# Fitting a nanobody to an acidic helical surface

How do you bind a surface that mixes carboxylates with hydrocarbon? Charged groups are costly to pull out of water unless they find a partner, while nonpolar side chains need a close fit. This mostly helical site, on a nucleotidyltransferase domain-containing protein from Cytophagaceae, poses both problems side by side.

Target sequence: MNKYGLDNDVLAEIAAIFEQYPPVSRVVLFGSRAMGTHRPGSDIDLAIEGDDLGLWDIVNLLDALEELDLLYSFDLLNRQNIAEPALIDHINRVGVPIYNRLPVTAS

Starting nanobody: QVQLVESGGGLVQAEGSLRLSCLVSGDISNLLFMGWYRQAPGKQREFVARIFNNGLITYADSVRGRFTISKDNSKKTLYLQMGSLQPEDTAVYYCRLVSPGRYWGQGTQVTVSS

Co-folded model of the target and the binder:
Amino acid sequence: MNKYGLDNDVLAEIAAIFEQYPPVSRVVLFGSRAMGTHRPGSDIDLAIEGDDLGLWDIVNLLDALEELDLLYSFDLLNRQNIAEPALIDHINRVGVPIYNRLPVTAS
Amino acid sequence: QVQLVESGGGLVQAEGSLRLSCLVSGDISNLLFMGWYRQAPGKQREFVARIFNNGLITYADSVRGRFTISKDNSKKTLYLQMGSLQPEDTAVYYCRLVSPGRYWGQGTQVTVSS
Repeated sequence: MNKYGLDNDVLAEIAAIFEQYPPVSRVVLFGSRAMGTHRPGSDIDLAIEGDDLGLWDIVNLLDALEELDLLYSFDLLNRQNIAEPALIDHINRVGVPIYNRLPVTAS
Repeated sequence: QVQLVESGGGLVQAEGSLRLSCLVSGDISNLLFMGWYRQAPGKQREFVARIFNNGLITYADSVRGRFTISKDNSKKTLYLQMGSLQPEDTAVYYCRLVSPGRYWGQGTQVTVSS
């Protein structure tokens, strides 16, 4: 169990879902778990970054994460759609990257 | 269109072993994960084991160390090797495939006698 209240198997399963969804480039944990103020039943709050992500992508990803049948609830936000300055500041200050897609042709 | 067909279930004595197979037909090029679930009479269906397209494997705590999930991509087959079986492992075992679609097999009965 790490300082976010999630064991490494949970984080690995979550990352495996995003790895198989090419439009997603980066996923950032935020909220109470990222700040270390969570309770055992706290949501897993994720900000999703990627190109051309729409509502259907968020629904599909949430649906895929729910198929893991974990004891956690997920809250997924499309980072590009976040307009509230306080939430943007929060994610920038305390956000923890949990998935980054490596570029295929970067070298 | 994906179809899943389980086999290998049956009656076995406690401490025995069984190997379940799940034959996958159809296109699985966008696979997220495959897995095994089980449902005992009067109980909710529960997770047993899962294998992701990237090779990550996870198990329910109740079966960790006794069961092994694997796949053979050339045969399009998912396996569950079950060892040290106990009466409480008695259930219908279902193969699960998650991709853009969600698919279940018909189930195969496993009965462990004492």

Residues are numbered sequentially along each chain, with no antibody numbering scheme. Every structure and outcome here is computed, and none rests on a measurement.

The target offers acidic D9, E13, E19, D63 and E67, nonpolar A12, A16, I17, A64 and L68, and polar Q20. The starting nanobody meets it with all three CDR loops. Each mutant is built on the best design so far, the incumbent, and compared with it. Mutations are always in the nanobody.

## 1. L32G, R50P and N53R

For this triple mutant, the predicted strength of binding shrinks sharply. In the starting design, L32 in CDR1 and N53 in CDR2 lie against the target's Q20. R50, also in CDR2, forms a salt bridge with the target's E13, rests on L68 and hydrogen-bonds to its backbone.

The mutant has no reliable bound structure. Proline cannot do arginine's jobs and may strain the backbone, but the blame cannot be divided among simultaneous changes. The starting design stays.

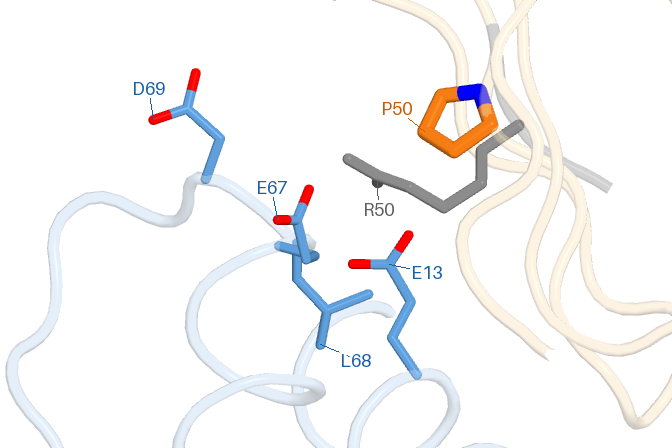
R50P overlaid on the earlier pose near target E13, E67, L68 and D69, with the old side chain gray, the new one orange and target residues blue. In every panel, a dashed line is a polar contact in that particular model; some don't hold up in repeat predictions, and the text doesn't count them.

## 2. F33G

F33G against the incumbent: much weaker, by prediction. The CDR1 phenyl ring covers the target's I17, E67 and L68, and without it the model finds no convincing pose. Glycine probably leaves that hydrocarbon uncovered while also loosening the loop. F33 is kept.

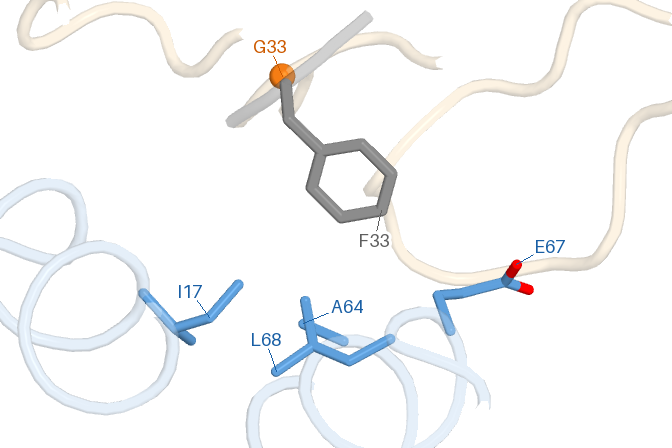
F33G with target I17, A64, E67 and L68.

## 3. N53S

Following N53S, the target is expected to be bound better than by the incumbent. Serine sits against the target's Q20 just as asparagine does, and over in CDR3, R102 gains a hydrogen bond to the backbone of target D63.

A smaller polar side chain may let the nanobody settle more comfortably, though the local contact alone does not explain the gain. N53S is carried forward.

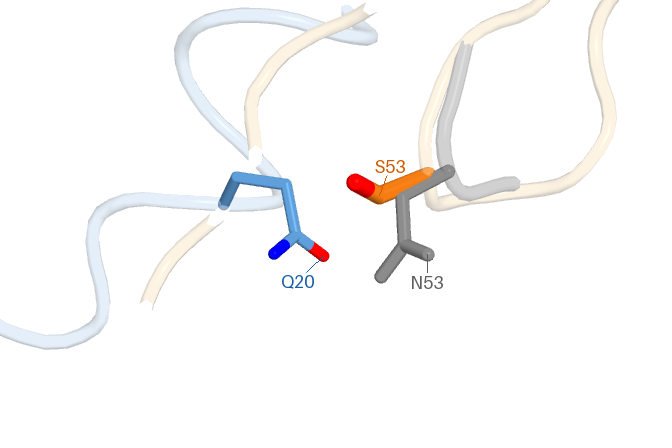
N53S beside target Q20.

## 4. L31F, L32I and R102K

With these mutations, predicted affinity improves. In CDR1, position 31 only grazes the target's Q20 before and after. L32 lies against target I17, Q20 and A64, whereas isoleucine merely brushes I17 and A64. The nanobody's F33 and F52 also lose touch with I17.

In CDR3, lysine gives up arginine's backbone hydrogen bond to target D63 but forms salt bridges with both D63 and E67, where arginine in the incumbent pairs only with E67. Better charge pairing could outweigh the lost packing, although this mutant cannot assign the credit. All three mutations join the incumbent.

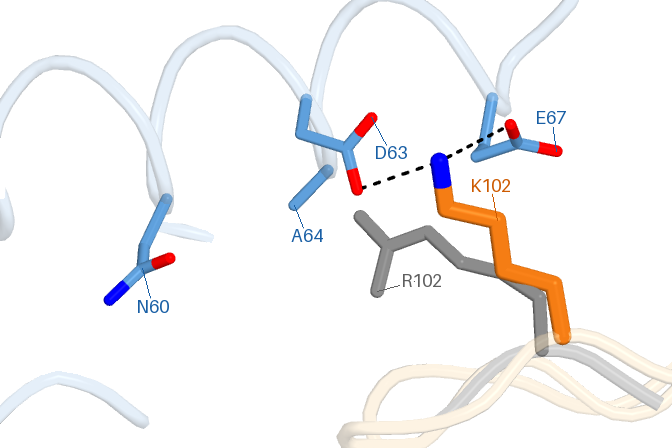
R102K with target N60, D63, A64 and E67.

## 5. L56E

In the L56E mutant, the modelled hold on the target is weaker. L56 in CDR2 rests on the target's A12 and E13, and glutamate keeps only A12. The nanobody picks up contacts elsewhere, I32 with target A64, F52 with I17 and N54 with E19, but they do not compensate.

The likely trouble is replacing a nonpolar cover for E13's side chain with a like charge. Leucine stays.

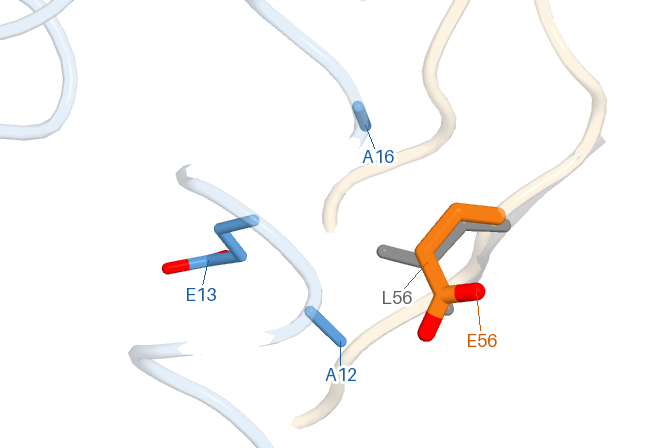
L56E with target A12, E13 and A16.

## 6. F31L

For F31L, the computed binding strength falls. This reversion tests one part of mutant 4 in isolation and suggests that phenylalanine contributes. Either residue only skims the target's Q20, so direct contact does not explain the difference. The nanobody's T58 loses its contact with target D9, perhaps through a small shift in pose. F31 remains.

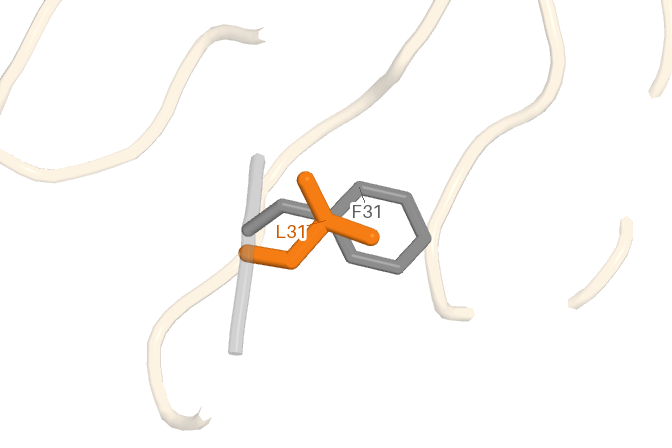
F31L, with no target residue near enough to draw.

## 7. F33Y, L56N and Y59D

This combination versus the incumbent: predicted to be far weaker. Beforehand, F33 lies on the target's E67 and L68, L56 on A12 and E13, and Y59 in CDR2 just reaches D9. Afterward there is no dependable pose.

The changes make two nonpolar contacts more polar and put an acid near an acid. Any could hurt, so this is no verdict on tyrosine at 33 alone. None is adopted.

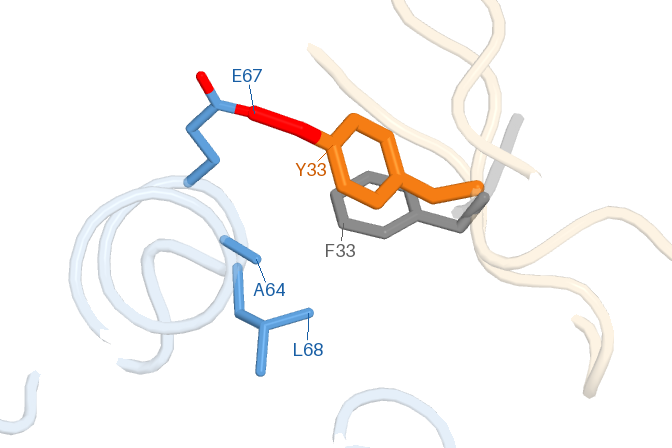
F33Y with target A64, E67 and L68.

## 8. K102H

After K102H, the model expects poorer binding than the incumbent's. Histidine still touches the target's D63 and E67, but lysine's salt bridges are gone. A new hydrogen bond from nanobody Y37 to the backbone of E67, and added packing of R96 on E67, fall short of making up the loss.

Histidine is shorter and mostly neutral at physiological pH, which suggests that this position needs a real positive charge. K102 is retained.

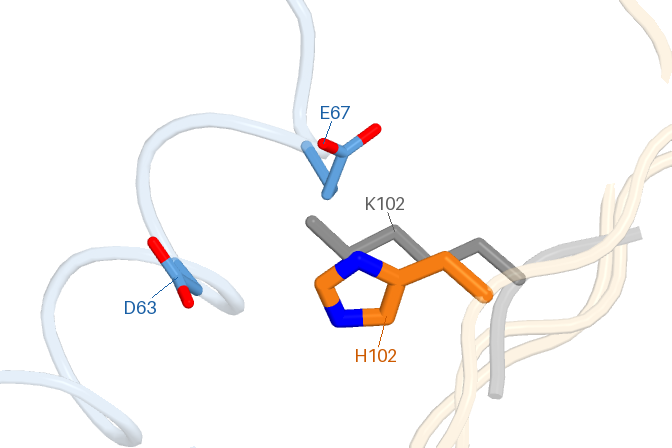
K102H with target D63 and E67.

## 9. F52Q

Predicted affinity with F52Q is greatly worsened. The CDR2 ring spans the target's E13, A16 and L68, touching both helices, and the glutamine mutant has no trustworthy pose. A flexible polar amide is presumably a poor substitute for a broad nonpolar face. The incumbent stands.

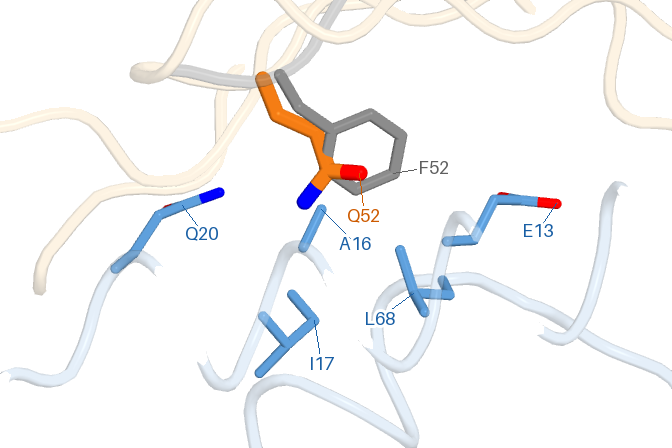
F52Q with target E13, A16, I17, Q20 and L68.

## 10. F31L, R50T and S53D

In this mutant, the nanobody's predicted grip is far weaker. F31 and S53 have only glancing contact with the target's Q20, whereas R50 engages E13 and L68. No credible complex emerges after the changes.

Threonine lacks arginine's reach and charge, making it a natural suspect. However, F31L is already unfavorable alone, and S53D brings another acid to an acidic site. All three are discarded.

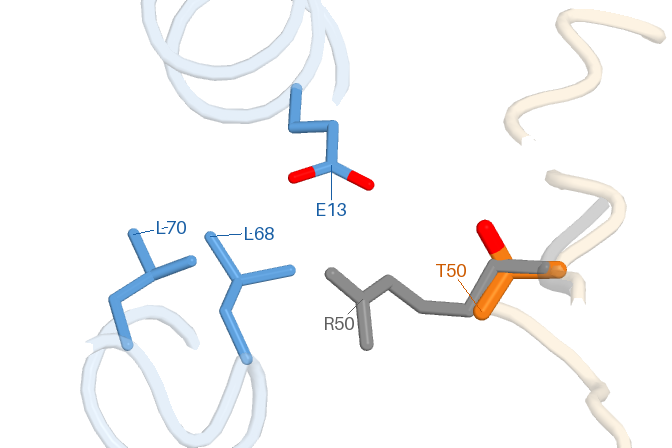
R50T overlaid on the earlier pose, with target E13, L68 and L70.

## 11. L56D

For L56D, the expected strength of binding drops steeply. Leucine's contacts with the target's A12 and E13 give way to an uncertain pose. Aspartate fares worse than glutamate, possibly because its shorter chain offers less hydrocarbon and less freedom to steer the charge away from E13. L56 stays.

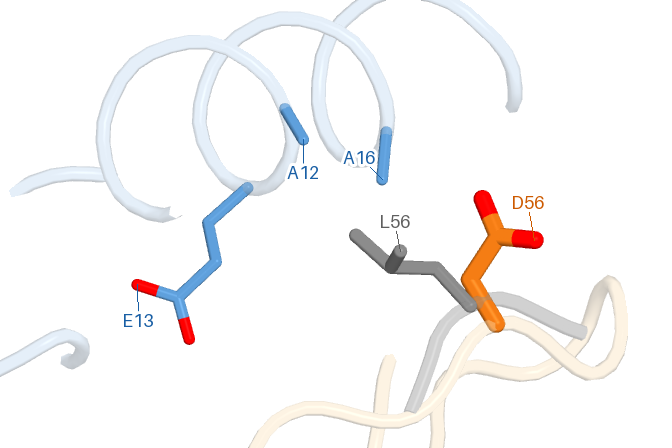
L56D overlaid on the earlier pose, with target A12, E13 and A16.

## 12. I57K

I57K against the incumbent: stronger, according to the model. Neither residue at this CDR2 position makes a persistent contact with the target, though the nanobody's F52 regains its contact with target I17.

Added positive charge may help at a distance from this acidic surface, or the loop may sit a little differently. Both explanations are inferences. I57K goes into the incumbent.

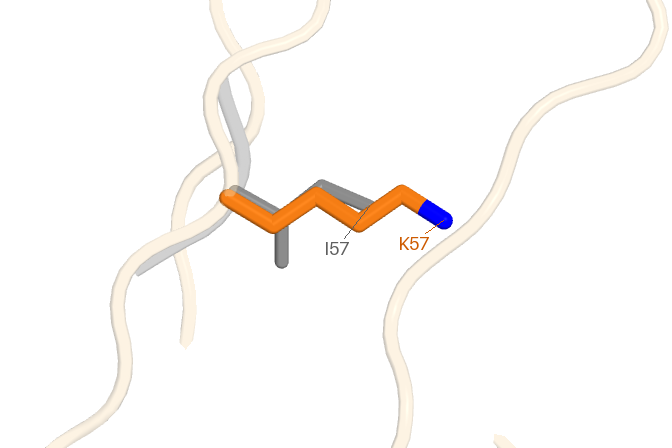
I57K, with no target residue close enough to show.

## 13. N54Y

Following N54Y, the target is predicted to be bound much less well. N54 in CDR2 touches the target's A16, and tyrosine extends that to E19 and Q20. The backbones of nanobody I32 and S53 also gain hydrogen bonds to Q20.

The contacts look richer and do not explain the loss. The bulky ring may carry a cost in loop shape or in displacing water from polar groups. Asparagine is kept.

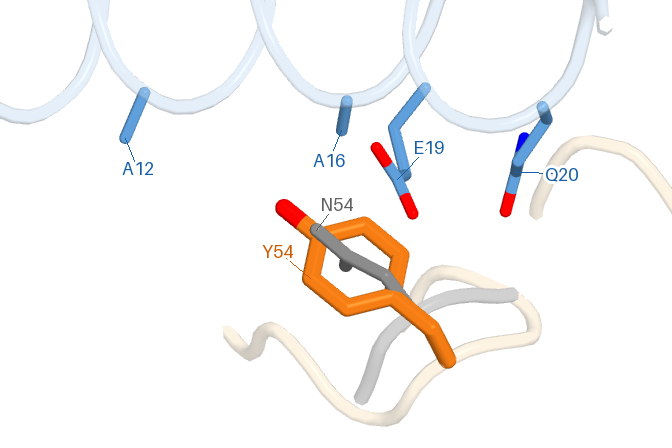
N54Y with target A12, A16, E19 and Q20.

## 14. L56Y

With L56Y, computed affinity worsens. Tyrosine keeps the contact with the target's A12 and adds a hydrogen bond to D9, but no longer lies on E13.

Glutamate loses that same contact, so leucine's fit over both A12 and E13 seems to be what counts. An exposed hydrogen bond, competing with water, may be worth little in exchange. The incumbent is unchanged.

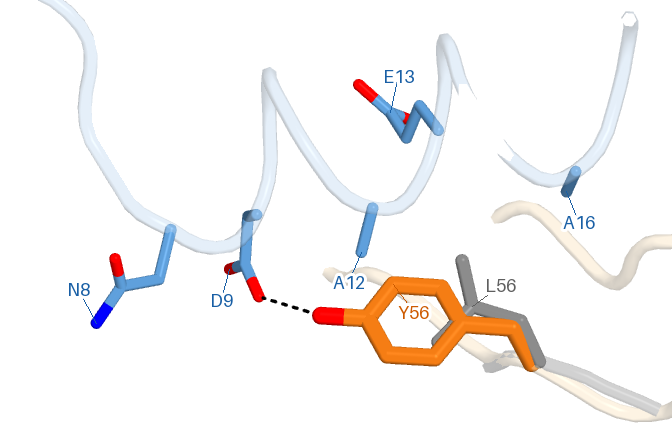
L56Y with target N8, D9, A12, E13 and A16.

## 15. F52N

In the F52N mutant, the predicted hold is much weaker. The incumbent's ring covers the target's E13, A16, I17 and L68, while asparagine yields no well-defined complex. As with glutamine, a smaller polar group probably cannot fill this nonpolar space. F52 is kept.

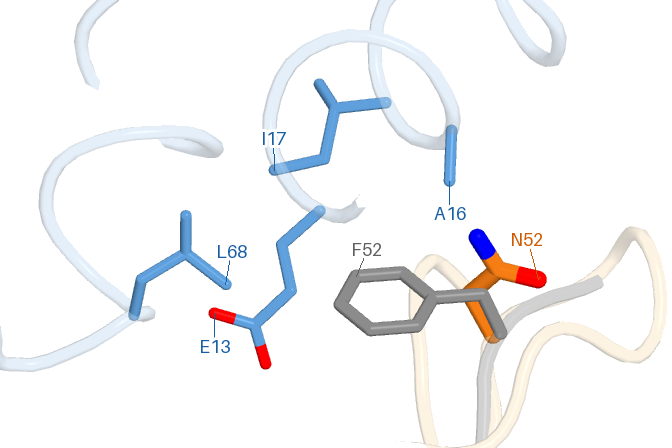
F52N overlaid on the earlier pose, with target E13, A16, I17 and L68.

## 16. F33S

For F33S, modelled binding strength shrinks greatly. The ring that lies on the target's E67 and L68 is removed, and the pose becomes unreliable. Serine lacks glycine's unusual flexibility yet also does badly, pointing to lost nonpolar bulk as the shared cause. F33 stays.

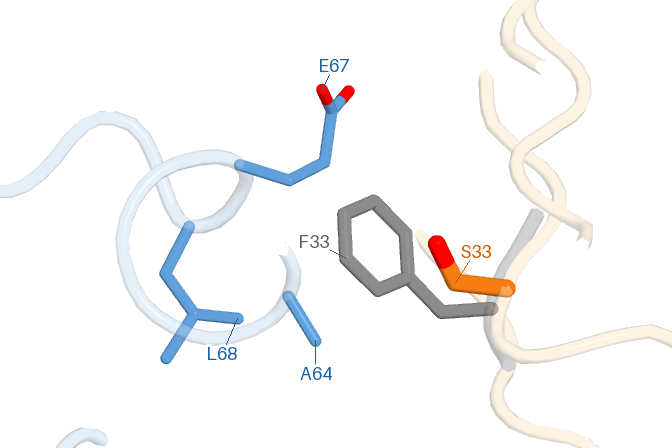
F33S with target A64, E67 and L68.

## 17. I32L, L56S and R96G

This trio versus the incumbent: far weaker in the prediction. Before the changes, I32 brushes the target's I17 and A64, L56 covers A12 and E13, and R96 in CDR3 forms a salt bridge with E67. The mutant cannot be placed with confidence.

Stripping a nonpolar contact and a charge pair together looks costly, but their separate effects are unknown. None of the changes is kept.

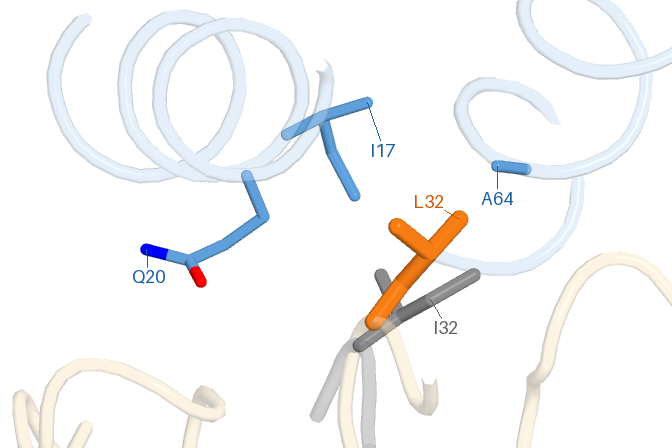
I32L with target I17, Q20 and A64.

## 18. N54D

After N54D, binding is expected to be far poorer than the incumbent's. The contact with the target's A16 dwindles to a light touch. Aspartate is nearly the same shape as asparagine, so repulsion from nearby target E19 is a plausible cause. Taken with tyrosine, this suggests a position that favors a compact, neutral residue. N54 remains.

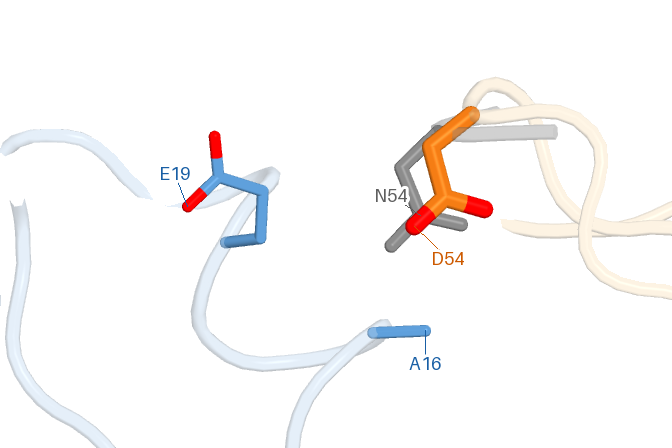
N54D with target A16 and E19.

## 19. R50L

Predicted affinity with R50L is severely worsened, and no reliable pose is found. Leucine might still offer hydrocarbon to the target's L68, but it can neither pair with E13 nor donate a side-chain hydrogen bond to L68's backbone. This isolated change supports the suspicion from mutants 1 and 10 that arginine is central here. R50 stays.

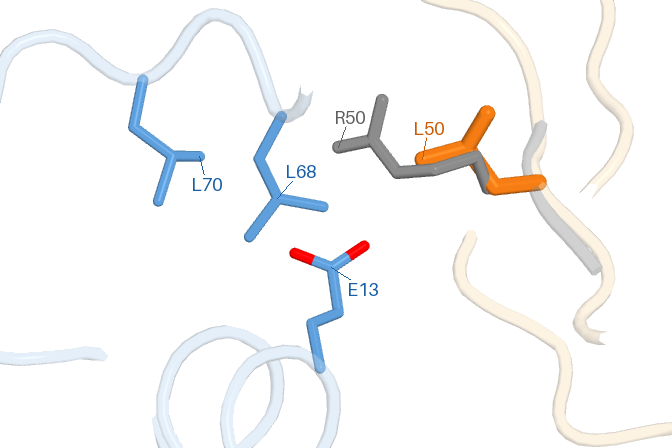
R50L overlaid on the earlier pose, with target E13, L68 and L70.

## What this target wants

The best design is mutant 12, carrying L31F, L32I, N53S, I57K and R102K. It is predicted to bind far better than the starting nanobody, with moderate confidence in its modelled interface.

Final sequence: QVQLVESGGGLVQAEGSLRLSCLVSGDISNFIFMGWYRQAPGKQREFVARIFSNGLKTYADSVRGRFTISKDNSKKTLYLQMGSLQPEDTAVYYCRLVSPGKYWGQGTQVTVSS

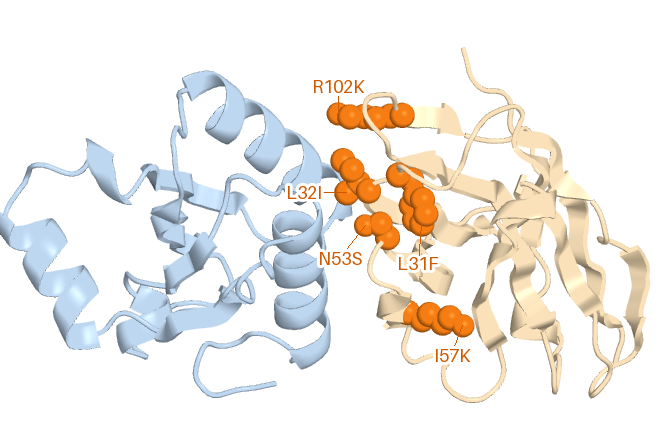
The final complex, with the target pale blue, the nanobody pale orange and side chains that differ from the start as orange spheres.

The predictions favor a nonpolar center flanked by positive charge. The nanobody's F33 covers target E67 and L68, F52 spans E13, A16, I17 and L68, and L56 fits over A12 and E13. Phenylalanine suits the first two positions and leucine the third.

Around them, the models favor arginine at 50, to engage target E13 and the L68 backbone, and lysine at 102, to pair with D63 and E67. The nanobody's R96 and V98 also meet E67, its T58 hydrogen-bonds to E13, and its framework R64 pairs with D9, although none of these is tested alone. Compact neutral residues suit 53 and 54, where serine hydrogen-bonds to target Q20 and asparagine touches A16. F31 and K57 appear to help indirectly.

The predictions argue against acids at 54 or 56, tyrosine at either, small or polar replacements for the central rings, and removing the charge at 50 or 102. They also show that extra contacts need not mean a better design.